The starting design was a 77-residue minibinder modelled against the immunity protein Imm1 from Clostridium. Every structure and binding effect described here was computed, not measured.

The target sequence: MDFSSLVLMEVDPKDKKFLRELGSYEVSQGAEYITKFYCDGSDIFINFQTDRDVEDWEYSAIFYVFSKEAFANNGYKIEDKDDEYNPSWIVSFPYTEDREEIQKNLDLIGEIIESSLKDAYKEILGKEEEYK

The starting binder: MSEEEKREVIKEAIEVLKESGLMEYLKLSEESDYEVLSKEGNTPKVRVSGKDYYYNFTFEKNDKGDYMIGLKQRKKN

Backbone model:
């Protein structure tokens, strides 16, 4: 069964406390990695992480090899979120009231998330001893 | 994860969904079918079965005890 949508949540810009839902957006790629989709009034944020629990050595390895280049090349900001159980990141772009533009960005970001994490998984294959 | 740990995650999810207003908005209840998908760190994942959708929630507590909430939806057949 295909995953169908993400809900954009409005949050308080000071502490990111949930305020209200803003609407649903469809997604076809990368949704299994996305944990949060929220707006602080100025920017939209997408939190994503690995789609499975990682072993201790994988945590460091994935963070090390993960490439942020595709996000930057498309004008998105991306930061590590290294306070989670699994390797995680936050992507952001400016909020606009144009629903179609938000949907377009979500679609592209989902595609980049999926490809970037799959590439990271492939890159760490056979490297356990390097990161233990 | 023990059954007791799962029950505690579900209890917290119910409280958060009630306080946020999402339970009423999505027409869910304490009697809805709740399933813990994973729980480690500060982002528990809980699925709730609604009338037309499966709702996958993620919760993250801030330093003040308030929650960030993530919601993914999948239409039922």
């Amino acid at each position: 069964m295909d995953f169908s949508s993400l809900v954009l949540m409005e949050v308080d810009p000071k502490d990111k406390k949930f305020l209200r839902e803003l609407g649903s957006y469809e997604v076809s790629q990368g949704a299994e990695y996305i944990t949060k989709f929220y707006c602080d009034g100025s920017d939209i944020f997408i939190n994503f992480q690995t789609d499975r629990d990682v072993e201790d050595w994988e945590y460091s390895a994935i963070f090390y090899v993960f490439s942020k280049e595709a996000f930057a090349n498309n004008g998105y900001k991306i930061e590590d979120k290294d306070d989670e159980y699994n390797p995680s990141w936050i992507v952001s772009f400016p909020y606009t009231e144009d629903r179609e533009e938000i949907q377009k960005n979500l679609d592209l970001i989902g595609e980049i998330i999926e490809s970037s994490l799959k590439d990271a998984y492939k890159e760490i294959l056979g490297k356990e001893e390097e990161y233990k | 994860m023990s059954e007791e740990e799962k029950r505690e995650v579900i209890k917290e999810a119910i409280e958060v969904l009630k306080e946020s207003g999402l339970m009423e908005y999505l027409k869910l209840s304490e009697e809805s079918d709740y399933e813990v998908l994973s729980k480690e760190g500060n982002t528990p994942k809980v699925r709730v079965s609604g009338k037309d959708y499966y709702y996958n929630f993620t919760f993250e507590k801030n330093d003040k005890g308030d929650y960030m909430i993530g919601l993914k939806q999948r239409k039922k057949n």

The binder lay with its fourth strand along the target, pairing backbone to backbone with target Ser4, Ser5, Val7 and Phe18. From that strand, Lys72 reached the backbone of target Ala31 and Ile34. Binder Ser20, Leu22 and Ile69 gathered around target Phe18, while the binder's second helix met target Glu21. Its other strands faced a region including target Lys36, Glu84 and Tyr85. This design was the first running best.

## Round 1: Tyr25Arg

Now, when it came to Tyr25Arg, predicted binding got much better, and the variant became the running best. In the binder's second helix, tyrosine had rested against target Glu21 and hydrogen-bonded to it. Arginine kept the packing and formed a salt bridge, although some polar contacts disappeared elsewhere. The gain may reflect the charge, or simply a flexible side chain fitting better than a rigid ring.

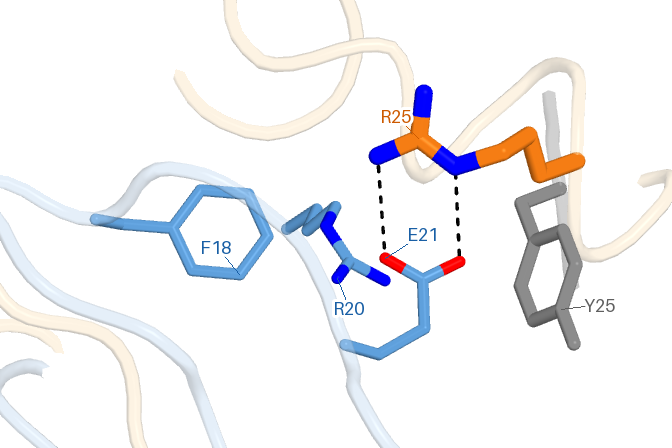
Tyr25Arg near target Phe18, Arg20 and Glu21, with the old side chain gray, the new one orange and target residues blue. In every panel, a dashed line is a polar contact in that particular model; the text follows the consensus of the predictions, so the two can differ.

## Round 2: Glu40His

Here's the takeaway for Glu40His: predicted binding improved, and the replacement was carried forward. On the binder's first strand, glutamate had only grazed a stretch containing target Asp51 and Asp53. Histidine hydrogen-bonded to Asp53 and settled against it and target Tyr85. Trading a negative charge for a ring probably suited this acidic neighborhood.

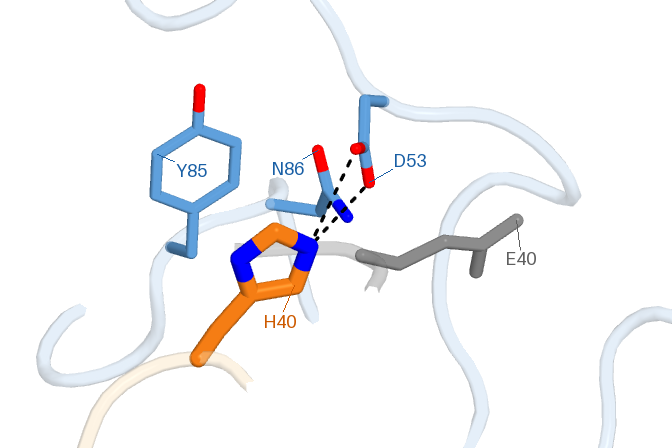
Glu40His with target Asp53, Tyr85 and Asn86, the old binder laid onto the new pose.

## Round 3: Arg74Lys

Following Arg74Lys, the modelled complex was about equally stable, so the running best stayed. At this fourth-strand position, both side chains lay against target Met1, Asp2 and Phe3. One long, positive residue apparently stood in for the other.

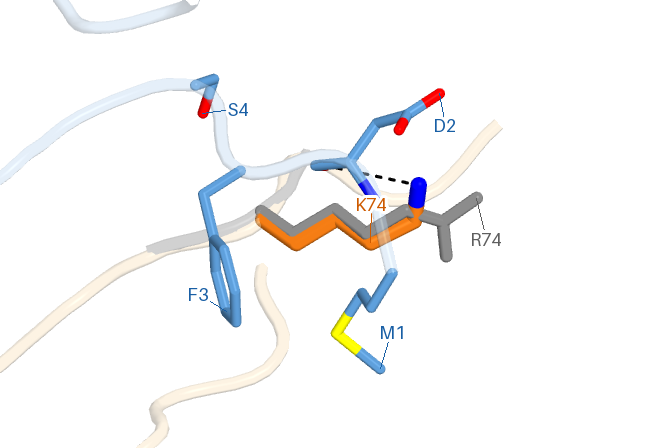
Arg74Lys beside target Met1, Asp2, Phe3 and Ser4.

## Round 4: Lys72Met

When it came to Lys72Met, predicted binding got far worse, and lysine was retained. It had touched target Phe3, Leu6 and Ile34 while hydrogen-bonding to the backbone of Ala31 and Ile34. With methionine the pose shifted, placing the residue against target Val7, Met9 and Glu21, and binder Arg25 lost its salt bridge. Methionine has no amino group to offer backbone carbonyls, so the strand may have lost an anchor.

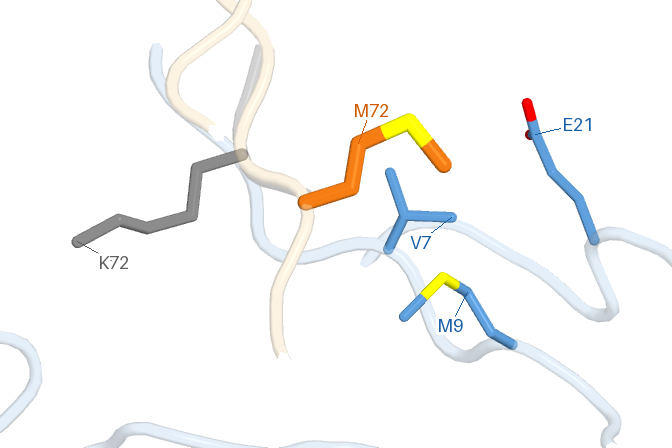
Lys72Met with target Val7, Met9 and Glu21, the old binder superimposed on the new pose.

## Round 5: Tyr67Leu, Ile69Leu and Gln73Met

The takeaway for Tyr67Leu, Ile69Leu and Gln73Met: computed binding deteriorated sharply, and none was kept. Along the fourth strand, Leu67 preserved the backbone pairing with target Phe18, and Leu69 still touched that residue while adding target Met9. Met73 gave up glutamine's bonds to target Ser4, its side-chain bond to Ser5 and its contact with Val7. Binder Leu22 also left target Phe18. The blame could not be assigned to any one replacement.

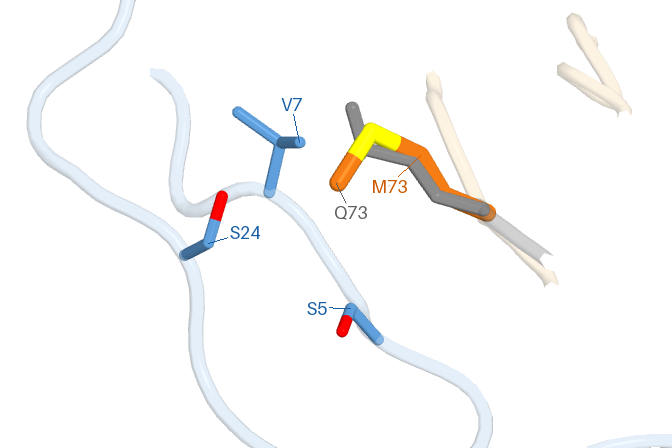
Gln73Met near target Ser5, Val7 and Ser24.

## Round 6: Gln73Ile and Arg74Ala

Following Gln73Ile and Arg74Ala, the complex was predicted to be more stable, and both entered the running best. Ile73 kept the backbone bonds to target Ser4 and Ser5, but lost the side-chain bond to Ser5 and the packing against Val7. Ala74 still touched target Met1 and Phe3, though no longer Asp2, and binder Tyr54 now reached Met1. Perhaps the smaller residue made room for the target's N-terminus, but this round did not separate the two replacements.

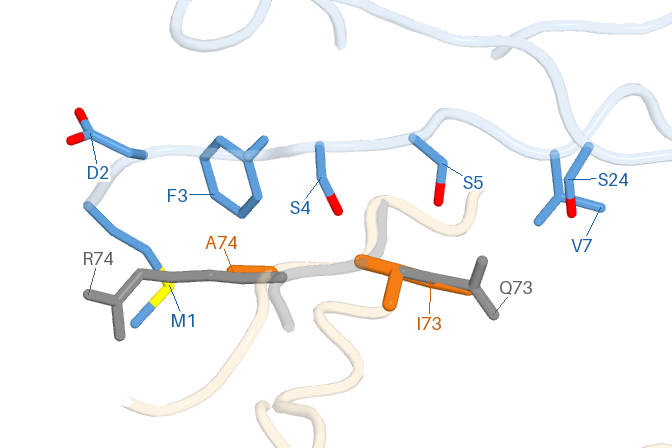
Gln73Ile and Arg74Ala with target Met1 through Ser5, Val7 and Ser24.

## Round 7: Leu26Tyr

Now, with Leu26Tyr, predicted binding stayed about where it was, and so did the running best. Leucine, in the second helix, had made no lasting contact with the target. Tyrosine hydrogen-bonded to target Glu21, but binder Arg25 stopped packing there, and binder Asp66 lost a salt bridge to target Lys17. The gains and losses may have cancelled.

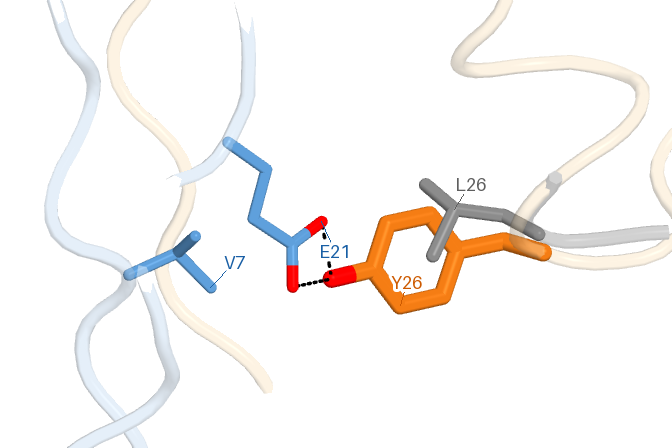
Leu26Tyr beside target Val7 and Glu21.

## Round 8: Lys45Asp, Thr58Gly and Lys72Ile

Here's the takeaway for Lys45Asp, Thr58Gly and Lys72Ile: modelled binding deteriorated greatly, and the set was dropped. Binder position 45 lost its hydrogen bond to target Gln49, and position 58 its faint contact with target Thr35 and Lys36. The pose shifted, with Ile72 pairing with target Val7 in place of lysine's bonds to Ala31 and Ile34. The resemblance to Lys72Met suggested that losing this lysine mattered, though the other replacements may have contributed.

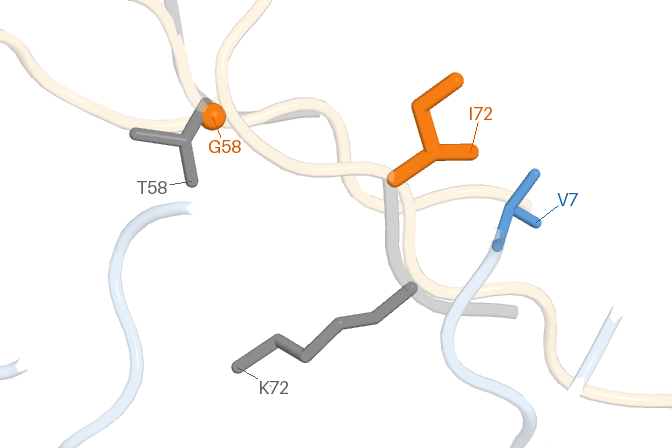
Lys72Ile and Thr58Gly with target Val7, the old binder laid onto the new pose.

## Round 9: Asp33Glu

Following Asp33Glu, the computed complex was about as stable as before, and the replacement was not adopted. Neither residue in this binder loop made steady contact with the target, so lengthening the acidic side chain presumably had little to act on.

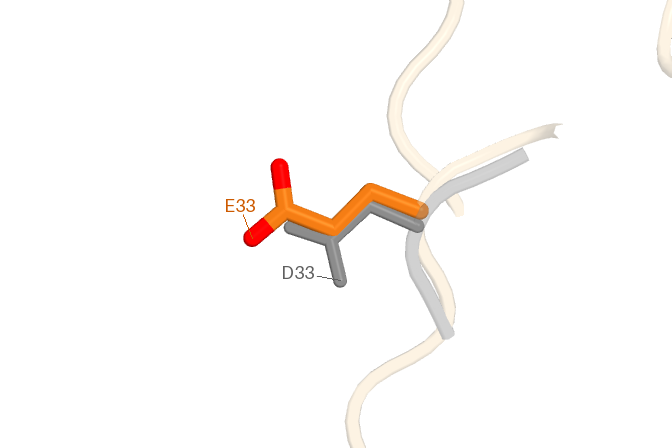
Asp33Glu, with no target residue close enough to be drawn.

## Round 10: Asp33Glu, Pro44Ser and Met68Gln

When it came to Asp33Glu, Pro44Ser and Met68Gln together, predicted binding got better, and all three joined the running best. Binder positions 33 and 44 had no steady target contact before or after. On the fourth strand, Gln68 kept methionine's contacts with target Lys16 and Lys36 but lost Tyr38. Binder Thr58 and Lys72 gained hydrogen bonds to the backbone of target Thr35 and Glu32, respectively. A polar amide may sit comfortably between lysines, but its effect was not isolated.

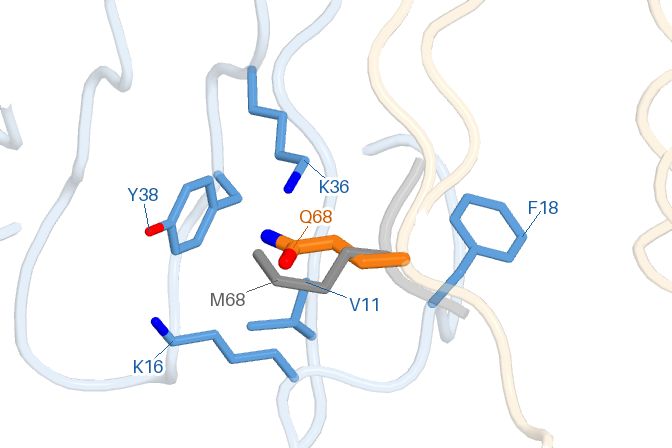
Met68Gln among target Val11, Lys16, Phe18, Lys36 and Tyr38.

## Round 11: Thr43Asn

The takeaway for Thr43Asn: predicted binding held steady, and threonine stayed. On the second strand, threonine had only brushed target Glu84, and asparagine brushed both Glu84 and Lys36. Neither small polar residue seemed to engage enough to matter.

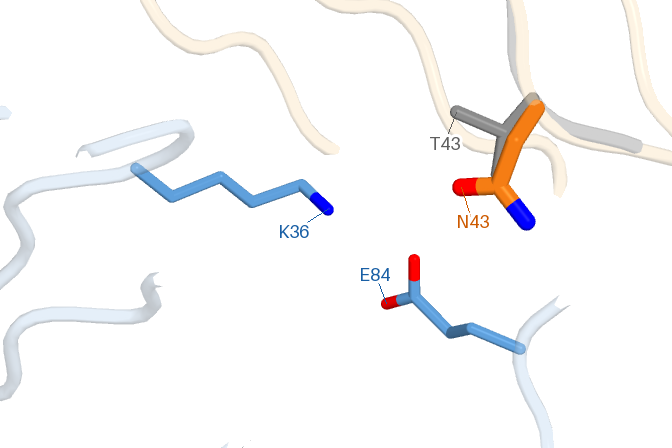
Thr43Asn near target Lys36 and Glu84.

## Round 12: Ile73Gln

Following Ile73Gln, the modelled complex was about equally stable, and the running best kept isoleucine. Restoring glutamine brought back the side-chain hydrogen bond to target Ser5, while backbone pairing with Ser4 and Ser5 persisted. That hinted that the gain in round 6 owed more to Arg74Ala, although the binder had since changed elsewhere.

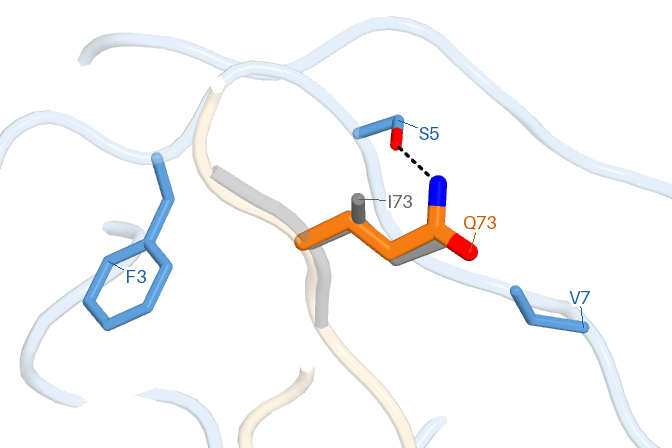
Ile73Gln beside target Phe3, Ser5 and Val7.

## Round 13: Leu22Ile, Arg47Ile and Lys72Glu

Now, when it came to Leu22Ile, Arg47Ile and Lys72Glu, predicted binding got worse, and none was carried forward. Binder Ile22 still met target Phe18, but position 47 lost target Met1. Glu72 rested against target Leu6, without lysine's hydrogen bonds to the backbone of Ala31, Glu32 and Ile34. A carboxylate cannot donate to carbonyl oxygens, which offered a plausible explanation, though three simultaneous changes left it unproven.

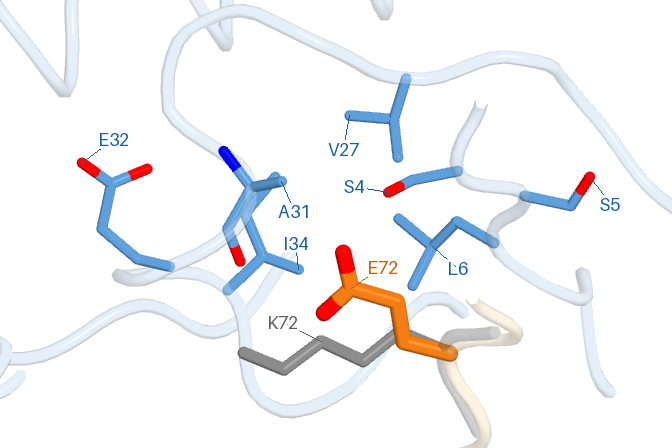
Lys72Glu with target residues including Leu6, Ala31, Glu32 and Ile34.

## Round 14: Lys75Tyr

Here's the takeaway for Lys75Tyr: computed binding held steady, leaving the running best unchanged. At the end of the fourth strand, lysine had skimmed target Asp2 and Ser4. Tyrosine lay more fully against Ser4, but covering a small polar residue apparently earned little.

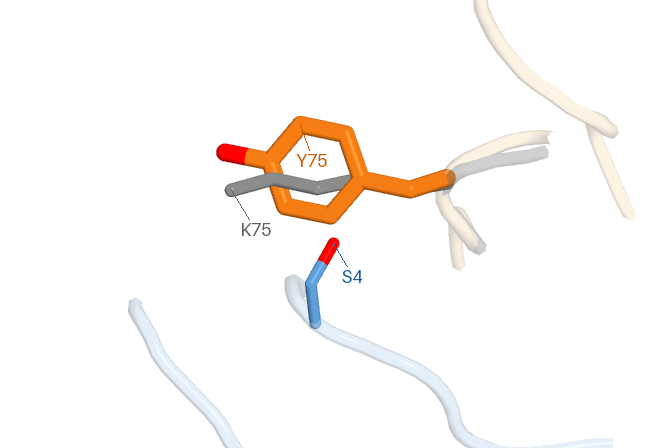
Lys75Tyr next to target Ser4.

## Round 15: Lys64Gln

Following Lys64Gln, the predicted stability of the complex was about the same, and lysine remained. This binder loop residue had formed a salt bridge with target Asp15 in the starting design, but had no steady partner in the running best. Glutamine found none either.

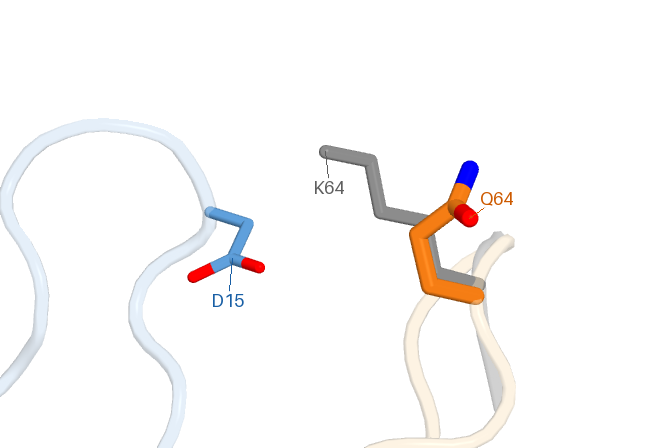
Lys64Gln near target Asp15.

## Round 16: His40Tyr

As for His40Tyr, modelled binding stayed roughly where it was, and histidine was kept. Tyrosine gave up the hydrogen bond to target Asp53, maintained contact with Tyr85 and added Glu84. That bond therefore looked replaceable. What both residues offered, unlike the original glutamate, was a ring without a negative charge.

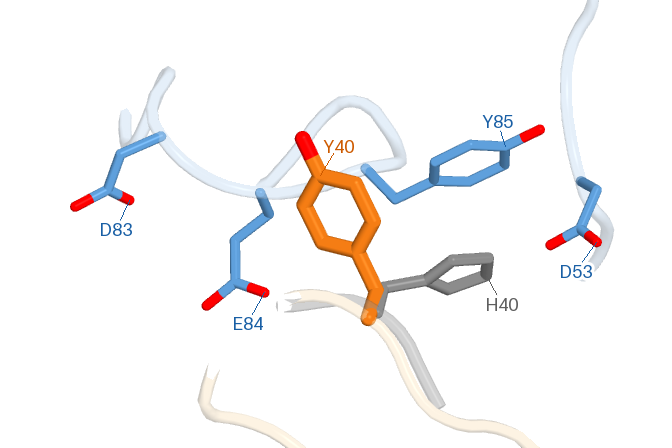
His40Tyr among target Asp53, Asp83, Glu84 and Tyr85.

## Round 17: Arg25Met

The takeaway for Arg25Met: predicted binding held steady, and arginine stayed in the running best. Methionine lay against target Glu21 as arginine had, with no salt bridge. This suggested that the large gain in round 1 came less from charge than from exchanging tyrosine for a slender, flexible side chain.

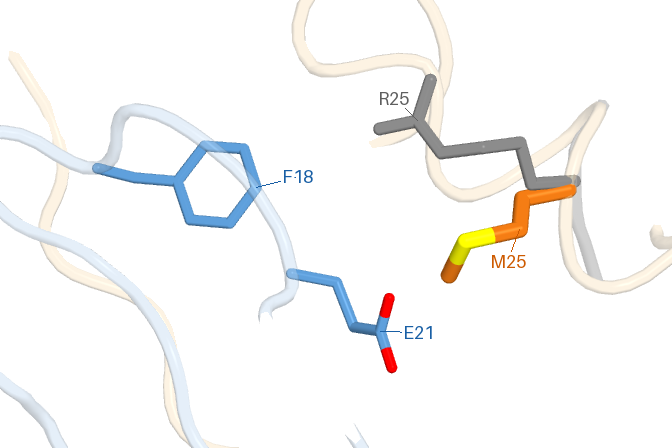
Arg25Met beside target Phe18 and Glu21.

## Round 18: Thr43Tyr, Gln68Asp and Ile69Tyr

Following Thr43Tyr, Gln68Asp and Ile69Tyr, the modelled complex was far less stable, and the set was discarded. Tyr43, like threonine, only grazed target Glu84. Asp68 lost the contacts with target Lys16 and Lys36, and Tyr69 scarcely met target Phe18, where isoleucine had packed. The pose shifted, and binder Ser20 also left Phe18. Aspartate may have been too short, or the tyrosine at 69 too bulky, but neither was tested alone.

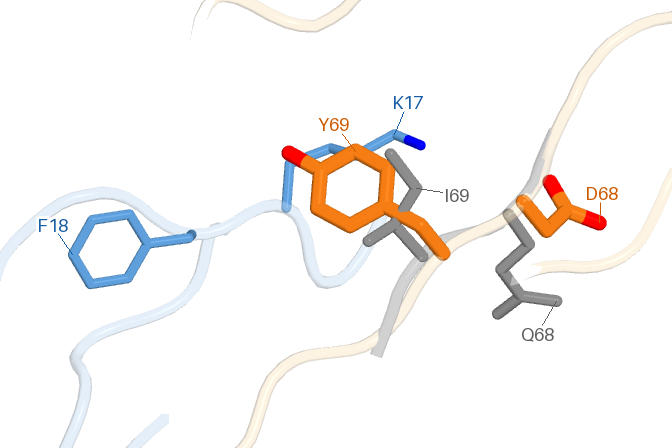
Gln68Asp and Ile69Tyr with target Lys17 and Phe18, the old binder superimposed on the new pose.

## The overall picture

The best design overall came from round 10 and was predicted to bind far better than the start, with a confidently modelled interface. It carried Tyr25Arg, Asp33Glu, Glu40His, Pro44Ser, Met68Gln, Gln73Ile and Arg74Ala.

Its sequence: MSEEEKREVIKEAIEVLKESGLMERLKLSEESEYEVLSKHGNTSKVRVSGKDYYYNFTFEKNDKGDYQIGLKIAKKN

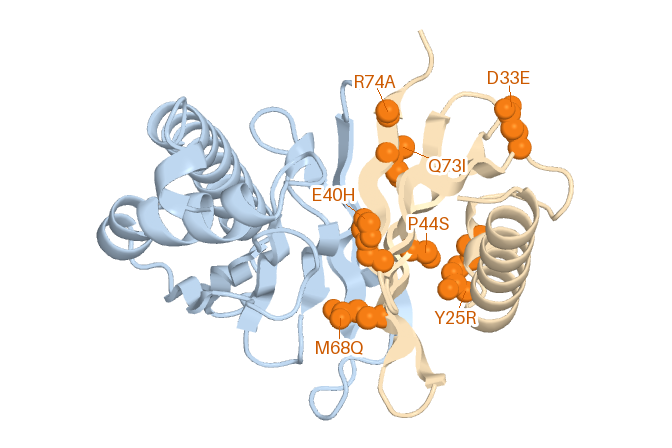
The final complex, with the target pale blue, the binder pale orange and side chains that differ from the start as orange spheres.

So what did this target want from a binder? The predictions favored a strand whose backbone, at positions 67, 71 and 73, paired with target Phe18, Val7, Ser5 and Ser4. They favored lysine at binder position 72, donating hydrogen bonds to the target backbone around Ala31 to Ile34, and aliphatic side chains at binder positions 22 and 69 against target Phe18.

Around that core, they favored a long, flexible residue at binder position 25, arginine or methionine, facing target Glu21, and histidine or tyrosine at 40, against target Tyr85. Glutamine at 68 and alanine at 74 belonged to favorable combinations. Single replacements at binder positions 26, 33, 43, 64 and 75 made little difference, even when they added a contact.

The choices to avoid, by these predictions, were tyrosine at 25, glutamate at 40 and the loss of Lys72, since every variant lacking it fared worse. Changing Ile69 together with its strand neighbors also proved costly in the models, so the safer course was to preserve the strand pairing and the packing around target Phe18.